Fitting a minibinder to an archaeal RNA methyltransferase

This site asks a binder to cover exposed leucine, isoleucine, methionine and valine side chains while accommodating the charged residues and open loop backbone around them. It belongs to the 23S rRNA (pseudouridine1915-N3)-methyltransferase of a Euryarchaeota archaeon.

Target sequence: MLASSRIDVGRIVVHLDSKPKEKSIASIISDFEDRVRSRGISIHTHGNTKDSGEYESELSRLSGEIVILDPEGDLMSSEQFASWIKSTQLRGETTHFVVGPHEGFSREFKESANSSFSLSRLTMTHEMSAAVLLEQLYRASEINRGSRYHRV

Starting binder, 77 residues: DAIDRAFDLMESAPKNADSPEEMLEAISKGPGPARLAALLALQFAKGEGAENKDDALETARKFIEENEDDLEEIFGS

Modelled complex:
């Protein structure tokens, strides 16, 4: 009796305020976007937002859980992140990972979010952060499948 | 590990690469976490003004060595 594949898992959407400018980063984002699509993970680039306030307004209208990428957010190991992703998807609502604009999110927006997460203490551009996030999401999905991808 | 493989990936870029950006193109399709570690280090080297493969490798190595703990947290196992 196989019942596990019948669970309607929640989707994960990664949000960027603009298209990546670096070709190598755009290529990586595209590659991982293709790999994660079957895992219920996608990217939405908000394009042509005129300032960070417009981006924040669009994000505030989203249904589901909002998770901010913030250097001051929670740090997790790959195993902790995989467990968290698994539990999030099993809850069935959409989880939105929102990558901060160049100038960062306003204090008001940060306080309105459901949680915050840090990829690393390293300084990264917002488009590099998105690429790393997608790799980490793919890694989490591979850990949850019992794959050896994360062990290089 | 991923850090050691990142060095191998950066070394594999064509000898005549003119910039960190050309090196980045060469490794953008490489394997997993090592690829991202290399990309991060080369983006740092580009920001520091590296103009050729040798300058980029030296700058990227210093970046990786100075941030080894953080990089292992992201890309290590």

All structures and binding outcomes described here are computed predictions, and none has been measured.

At the start, binder helix 3 lays L36, L39 and L40 against target E135, I28, M124 and M128, while its R35 and K46 form salt bridges with target D31 and E22. Binder helix 4 runs along the target loop from S120 to L122. Each mutant carries substitutions in the binder and is compared with the incumbent, the best design so far, from which it is made.

What verdict would you give F75→Y for binding the target?

Result: Unfavourable; predicted binding goes down. Binder F75, on helix 4, only grazes target R139, yet the tyrosine mutant cannot be placed reliably. The added hydroxyl may be hard to accommodate, though so light a contact does not explain the loss.

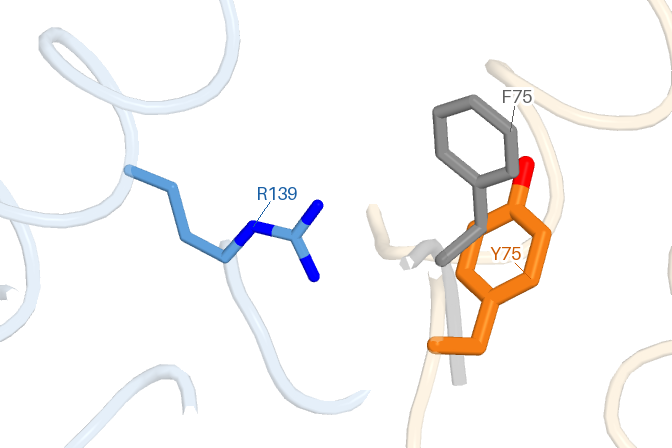
F75→Y beside target R139, with the old side chain gray, the new one orange and the target blue. Each close-up shows one of several predicted models, with close polar atoms joined by dashes; a bond that most other predictions lack is treated as absent in the text.

Is the I74→R mutant worth pursuing for binding?

Result: Yes, it is predicted to bind better. On helix 4, isoleucine rests against target S120 and makes a backbone hydrogen bond to target Q136. Arginine keeps that bond, lies along target L119, and hydrogen-bonds to target Q136 and the backbones of M76 and L119. Its own backbone also bonds to target R139.

A long side chain tipped with hydrogen-bond donors seems to suit this exposed loop backbone. Elsewhere, binder F75 settles against target V132, while binder D70 loses its salt bridge to target R121. I74→R is carried forward.

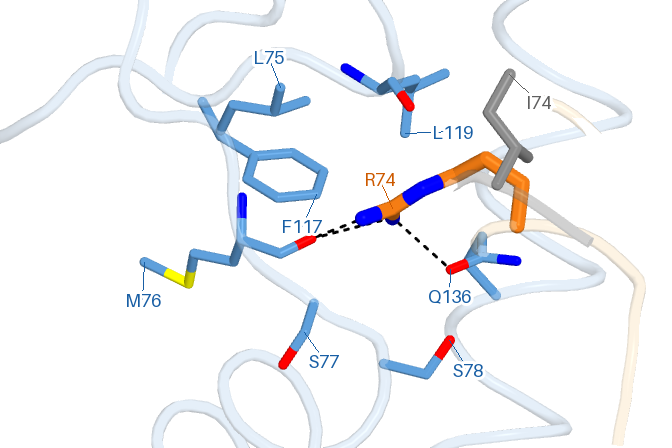
I74→R among target M76, S77, L119 and Q136.

What do L39→Y, N67→K, D70→G and S77→Q together do to binding?

Result: Decline, predicted to be large, with no dependable pose. In the incumbent, binder L39 covers target I28 and binder N67 leans on target L122, while the other two positions make only glancing contact. Tyrosine may crowd the interface and glycine may loosen helix 4, but the effects cannot be separated.

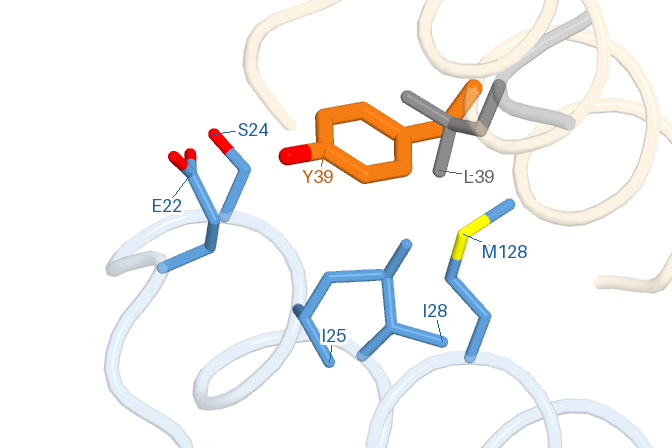
L39→Y near target S24, I25, I28 and M128.

May I ask whether L40→Q, Q43→Y, L71→K and E73→Q are bad news for binding?

Result: Yes, very bad news in the prediction, which finds no convincing complex. Binder L40 normally meets target M124 and M128, and binder L71 meets target L122. Polar replacements probably cover this greasy patch poorly, although the other two substitutions may contribute.

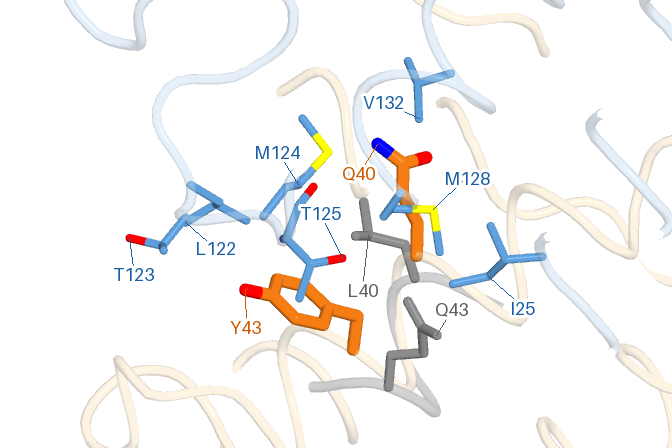
L40→Q and Q43→Y with target L122, M124, T125 and M128.

Do L36→P, L40→E, F63→V and E73→K undermine what the incumbent does well?

Result: Yes, modelled binding falls sharply, and the pose becomes uncertain. In the incumbent, binder L36 and L40 share target M128, binder F63 touches target L122, and binder E73 lies against target S77. Proline tends to break helices and glutamate is costly to bury, so damage to helix 3 is a plausible cause.

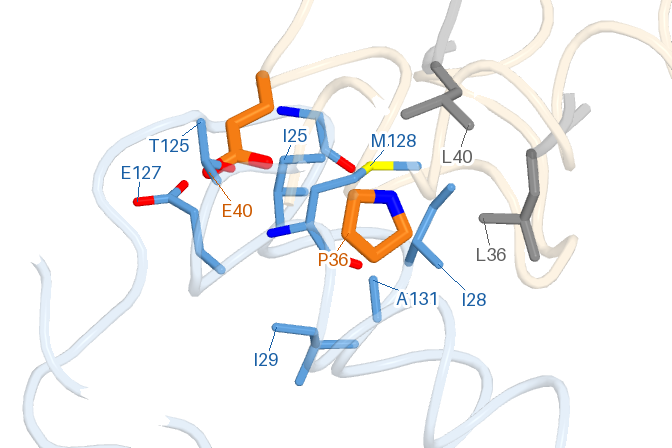
L40→E and L36→P, laid onto the earlier pose, near target I28, T125, M128 and A131.

What is your verdict on K46→R, D70→N and F75→L?

Result: Strongly unfavourable; computed binding drops, and no trustworthy arrangement emerges. The substitutions look conservative, but they alter binder K46, which pairs with target E22, and remove the binder F75 ring from target V132. Similar chemistry may not make up for a different shape.

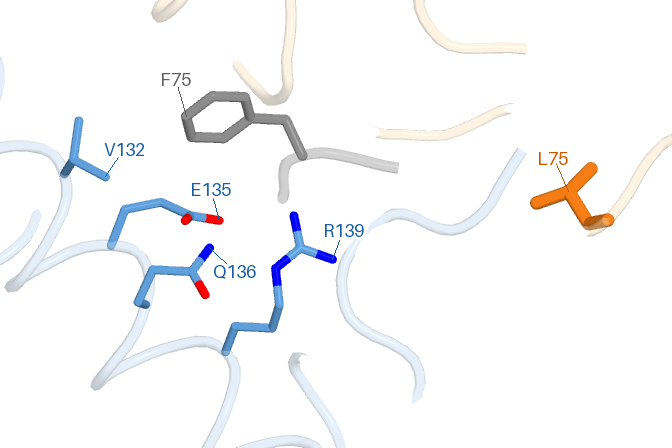
F75→L, laid onto the earlier pose, with target V132, E135, Q136 and R139.

Is a mutant with R35→D, N67→Q, D70→V and E73→Q worth pursuing?

Result: No, it is expected to bind far worse and has no settled position on the target. Aspartate at binder position 35 would face target D31, turning a salt bridge into repulsion. That is a likely penalty, though the three helix 4 substitutions could share the blame.

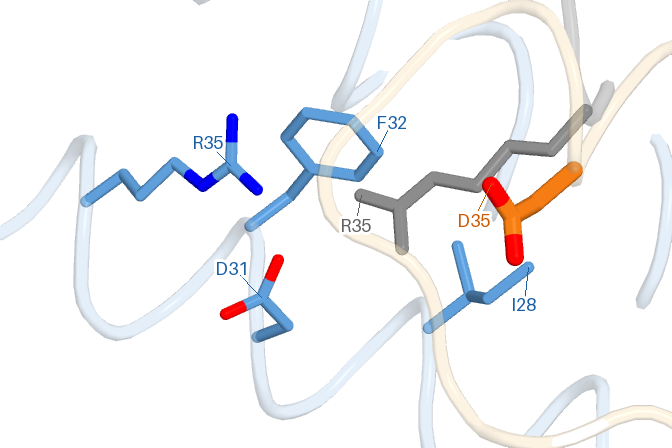
Binder R35→D facing target I28, D31, F32 and R35.

Which verdict describes the binding consequence of D70→E?

Result: Improvement, as predicted for this substitution alone. Aspartate on helix 4 hardly reaches target L122. Glutamate fits against target S120 and L122 and hydrogen-bonds to S120 and the backbone of R121. Since the charge is unchanged, the benefit probably comes from the reach of one extra methylene. D70→E joins the incumbent.

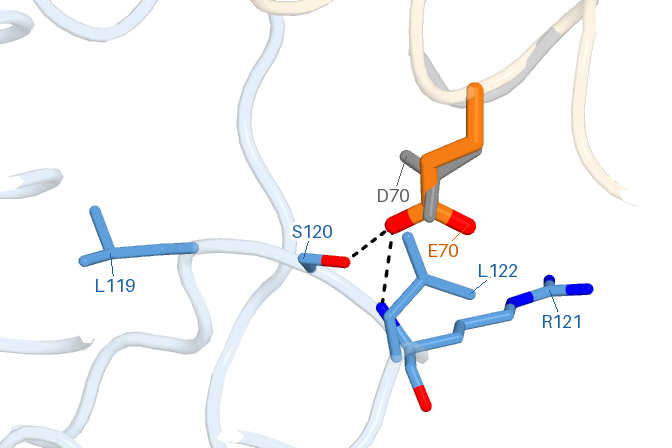
D70→E beside target L119, S120, R121 and L122.

Would you mind saying whether P33→A is bad news for binding?

Result: It is; predicted binding weakens. Proline, early in helix 3, sits against target Y149, whereas alanine contacts target E135. Losing the ring's contact or its rigidity might matter, but binder E72 also gains a salt bridge to target R151, so the contacts give no clear explanation.

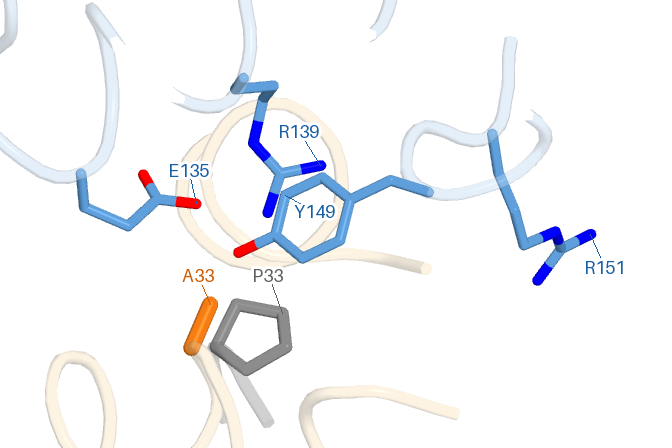
P33→A with target E135, R139, Y149 and R151.

Do L9→I, L24→M and P33→A together undermine the incumbent?

Result: No, they build on it, with better modelled binding. Binder A33 again meets target E135, binder M24 makes a backbone hydrogen bond to target S24, and position 9 has no lasting target contact. Binder L36 gains target A131 and V132, while binder S28 loses its packing.

Because P33→A alone is unfavourable, the gain appears to depend on one or both companions, perhaps through a subtle reseating of the helices. All three are carried forward.

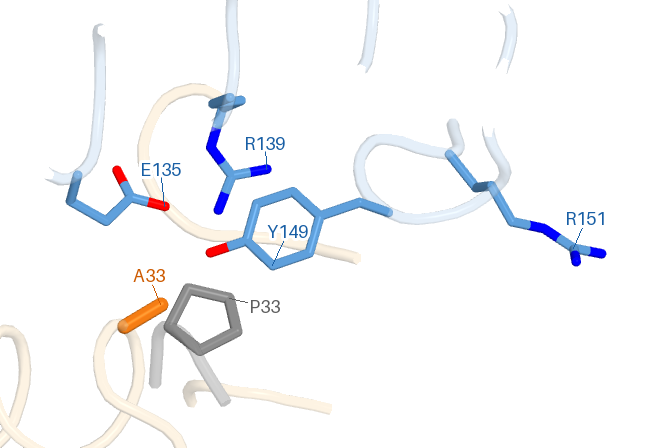
P33→A in the triple mutant, near target E135, R139, Y149 and R151.

What verdict does R35→A deserve?

Result: Unfavourable; expected binding goes down. The binder's arginine lies across target I28 and pairs with target D31, while alanine only brushes I28. Binder K46 regains its salt bridge to target E22, but in this background that apparently fails to repay the loss.

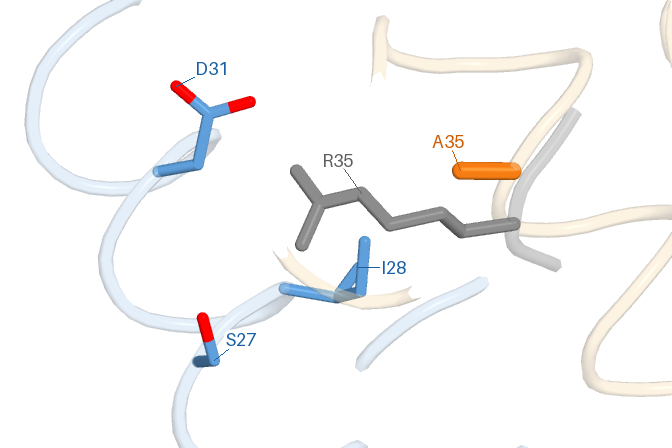
Binder R35→A beside target S27, I28 and D31.

Is the combination E25→G, L36→M, L39→I and L40→M worth pursuing?

Result: No, it is predicted to bind worse. Binder M36 adds target M128 to its contacts, binder I39 adds target I25, and binder M40 trades target M124 for L122. Glycine removes a negative charge near target E22. These contacts do not account for the decline; extra flexibility from glycine and the methionines is one possibility.

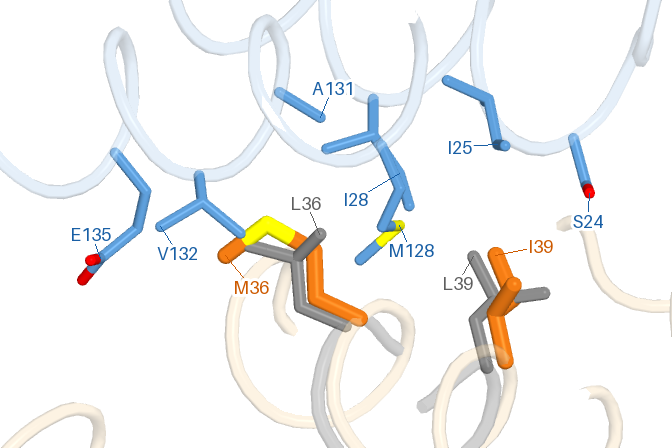
L36→M and L39→I against target I25, I28, M128 and V132.

What follows for binding from L36→I, L40→M, L71→G and E73→N?

Result: Decline, computed to be steep, leaving no credible pose. In the incumbent, binder L36 nestles among target I28, A131, V132 and E135, and binder E73 hydrogen-bonds to target S78. Isoleucine branches closer to the backbone and may fit badly, while glycine may destabilize helix 4.

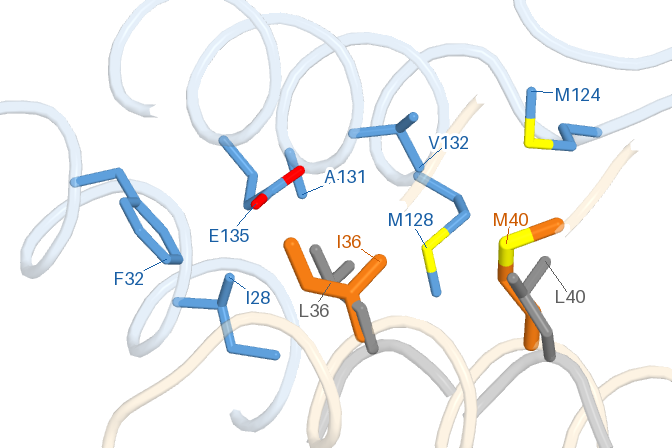
L36→I and L40→M with target I28, M124, M128, A131 and V132.

May I ask if S28→A, P31→G, R35→A and S77→Q are bad news for binding?

Result: No, they are good news; predicted binding improves. Binder A28 now rests on target S24, where serine had no steady contact, and binder Q77 lies against target Y149, which serine only skimmed. Binder A35 gives up the salt bridge to target D31, but the backbone of binder G32 now hydrogen-bonds to that aspartate.

Glycine at position 31 may free the binder loop to make this bond, which could explain why R35→A is tolerated here. No single substitution can claim the credit, and all four enter the incumbent.

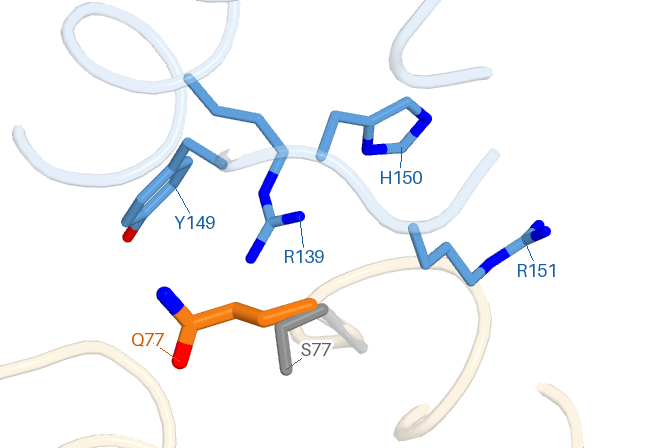
Binder S77→Q near target R139, Y149, H150 and R151.

Do A28→V, L39→Q and G76→R undermine the incumbent's strengths?

Result: Yes, severely in the prediction, with no reliable placement. Valine adds bulk against target S24, and glutamine brings a polar group to target I28. Binder G76 bonds through its backbone to target R139, so an arginine there might distort the binder's tail or repel that positive charge.

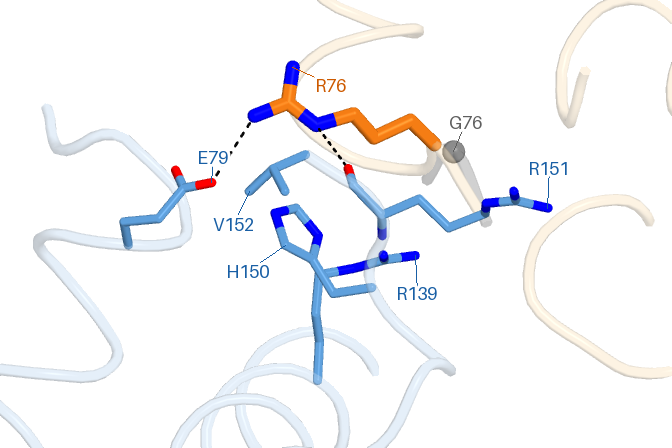
G76→R among target E79, R139, H150 and R151.

How would you judge I27→V for binding?

Result: Neutral; modelled binding is about flat. Neither side chain at this helix 2 position holds a contact with the target, which probably explains why one methylene matters little. Binder L39 picks up target S24, but the incumbent stays.

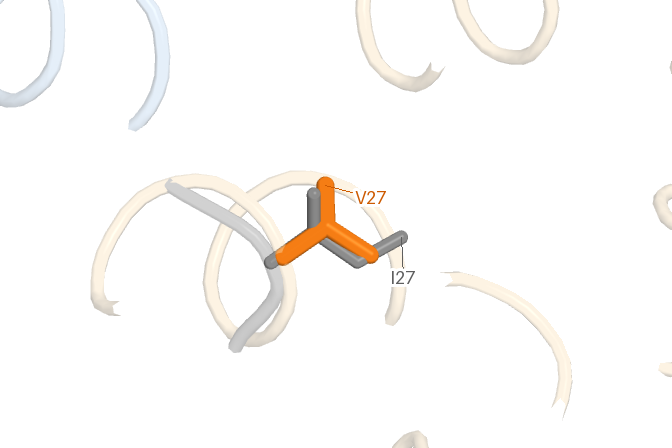
I27→V, with no target residue near enough to draw.

Is the mutant carrying M24→H, A33→I, E70→F and E73→Q worth taking further?

Result: No, it is expected to bind worse. Binder F70 still covers target S120 and L122 but cannot make glutamate's hydrogen bonds, and binder R74 loses its bond to the target L119 backbone. These losses may outweigh the contact that binder I33 gains with target Y149. Binder positions 24 and 73 stay marginal.

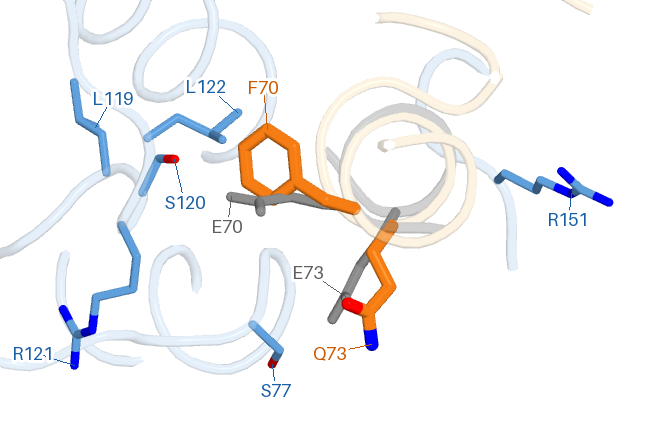
E70→F and E73→Q with target S77, S120, R121 and L122.

What verdict sums up binding after K29→T, E70→L, R74→S and F75→E?

Result: Decline, and a large predicted one, with the pose unresolved. Binder K29 scarcely meets the target, so helix 4 is the likelier source. Leucine cannot replace the hydrogen bonds of binder E70, serine lacks the reach of binder R74, and glutamate would put charge where binder F75 covers target V132 and E135.

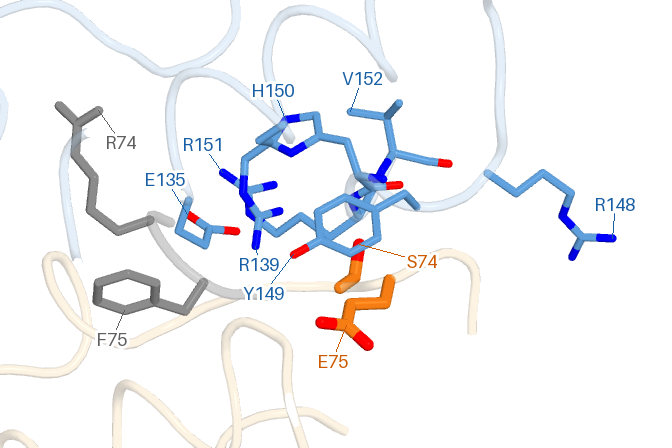
R74→S and F75→E, laid onto the earlier pose, near target E135, R139, Y149 and R151.

Could you tell me whether A35→M, L36→S and L39→V are bad news for binding?

Result: Yes, computed binding falls. Binder M35 reaches target S24 and I28, and binder V39 touches target I28 and M128, but binder S36 loses leucine's close fit among target I28, A131, V132 and E135. The salt bridge from binder K46 and the bond from binder E70 to target R121 also go. Added contact nearby seems not to compensate for a gap at the centre.

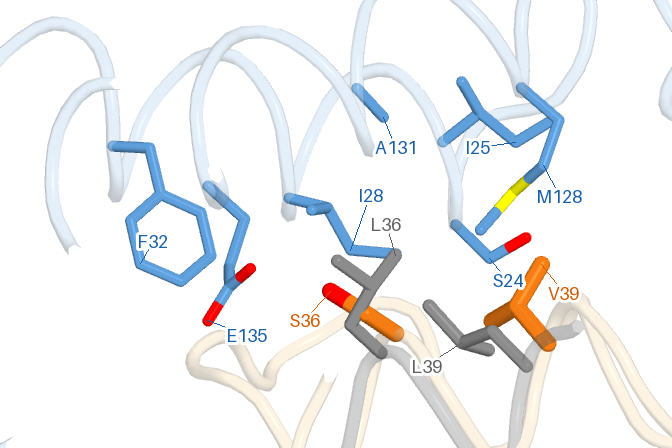
L36→S and L39→V facing target I28, F32, M128, A131 and E135.

The best design overall combines L9→I, L24→M, S28→A, P31→G, P33→A, R35→A, D70→E, I74→R and S77→Q. It is predicted to bind far better than the start, with a confidently modelled interface.

Final sequence: DAIDRAFDIMESAPKNADSPEEMMEAIAKGGGAAALAALLALQFAKGEGAENKDDALETARKFIEENEDELEERFGQ

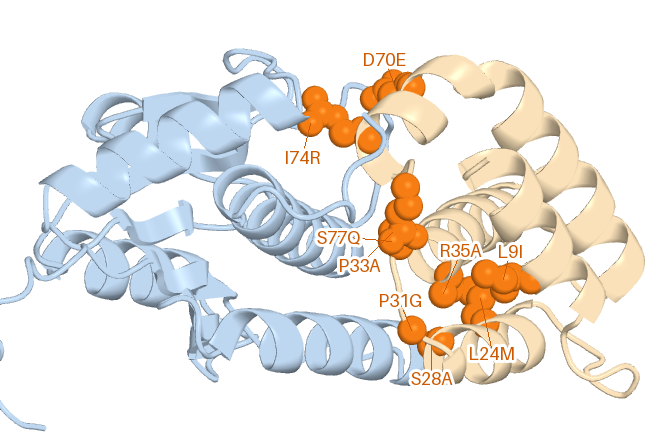
The final complex, with the target pale blue, the binder pale orange and side chains that differ from the start as orange spheres.

What does this target want from a binder? The predictions favour long polar side chains on helix 4 that reach the target's loop backbone: binder R74 for target M76 and L119, and binder E70 for target S120 and R121. Each is supported by a single substitution. Beside them, phenylalanine is preferred to tyrosine at binder position 75, over target V132 and E135.

On helix 3 they favour leucines at binder positions 36, 39 and 40, covering target I28, M124, M128, A131 and V132, with binder K46 pairing with target E22 at the edge, although this evidence comes from combined substitutions. Small residues at binder positions 28, 31, 33 and 35 are favoured in company, as is glutamine at 77, but alanine introduced alone at 33 or 35 lowers predicted binding.

The predictions argue against combinations that put polar or charged groups on the hydrophobic patch, proline or glycine within the contacting helices, or an acid opposite target D31, and against those that strip the hydrogen-bonding side chains from binder positions 70 and 74.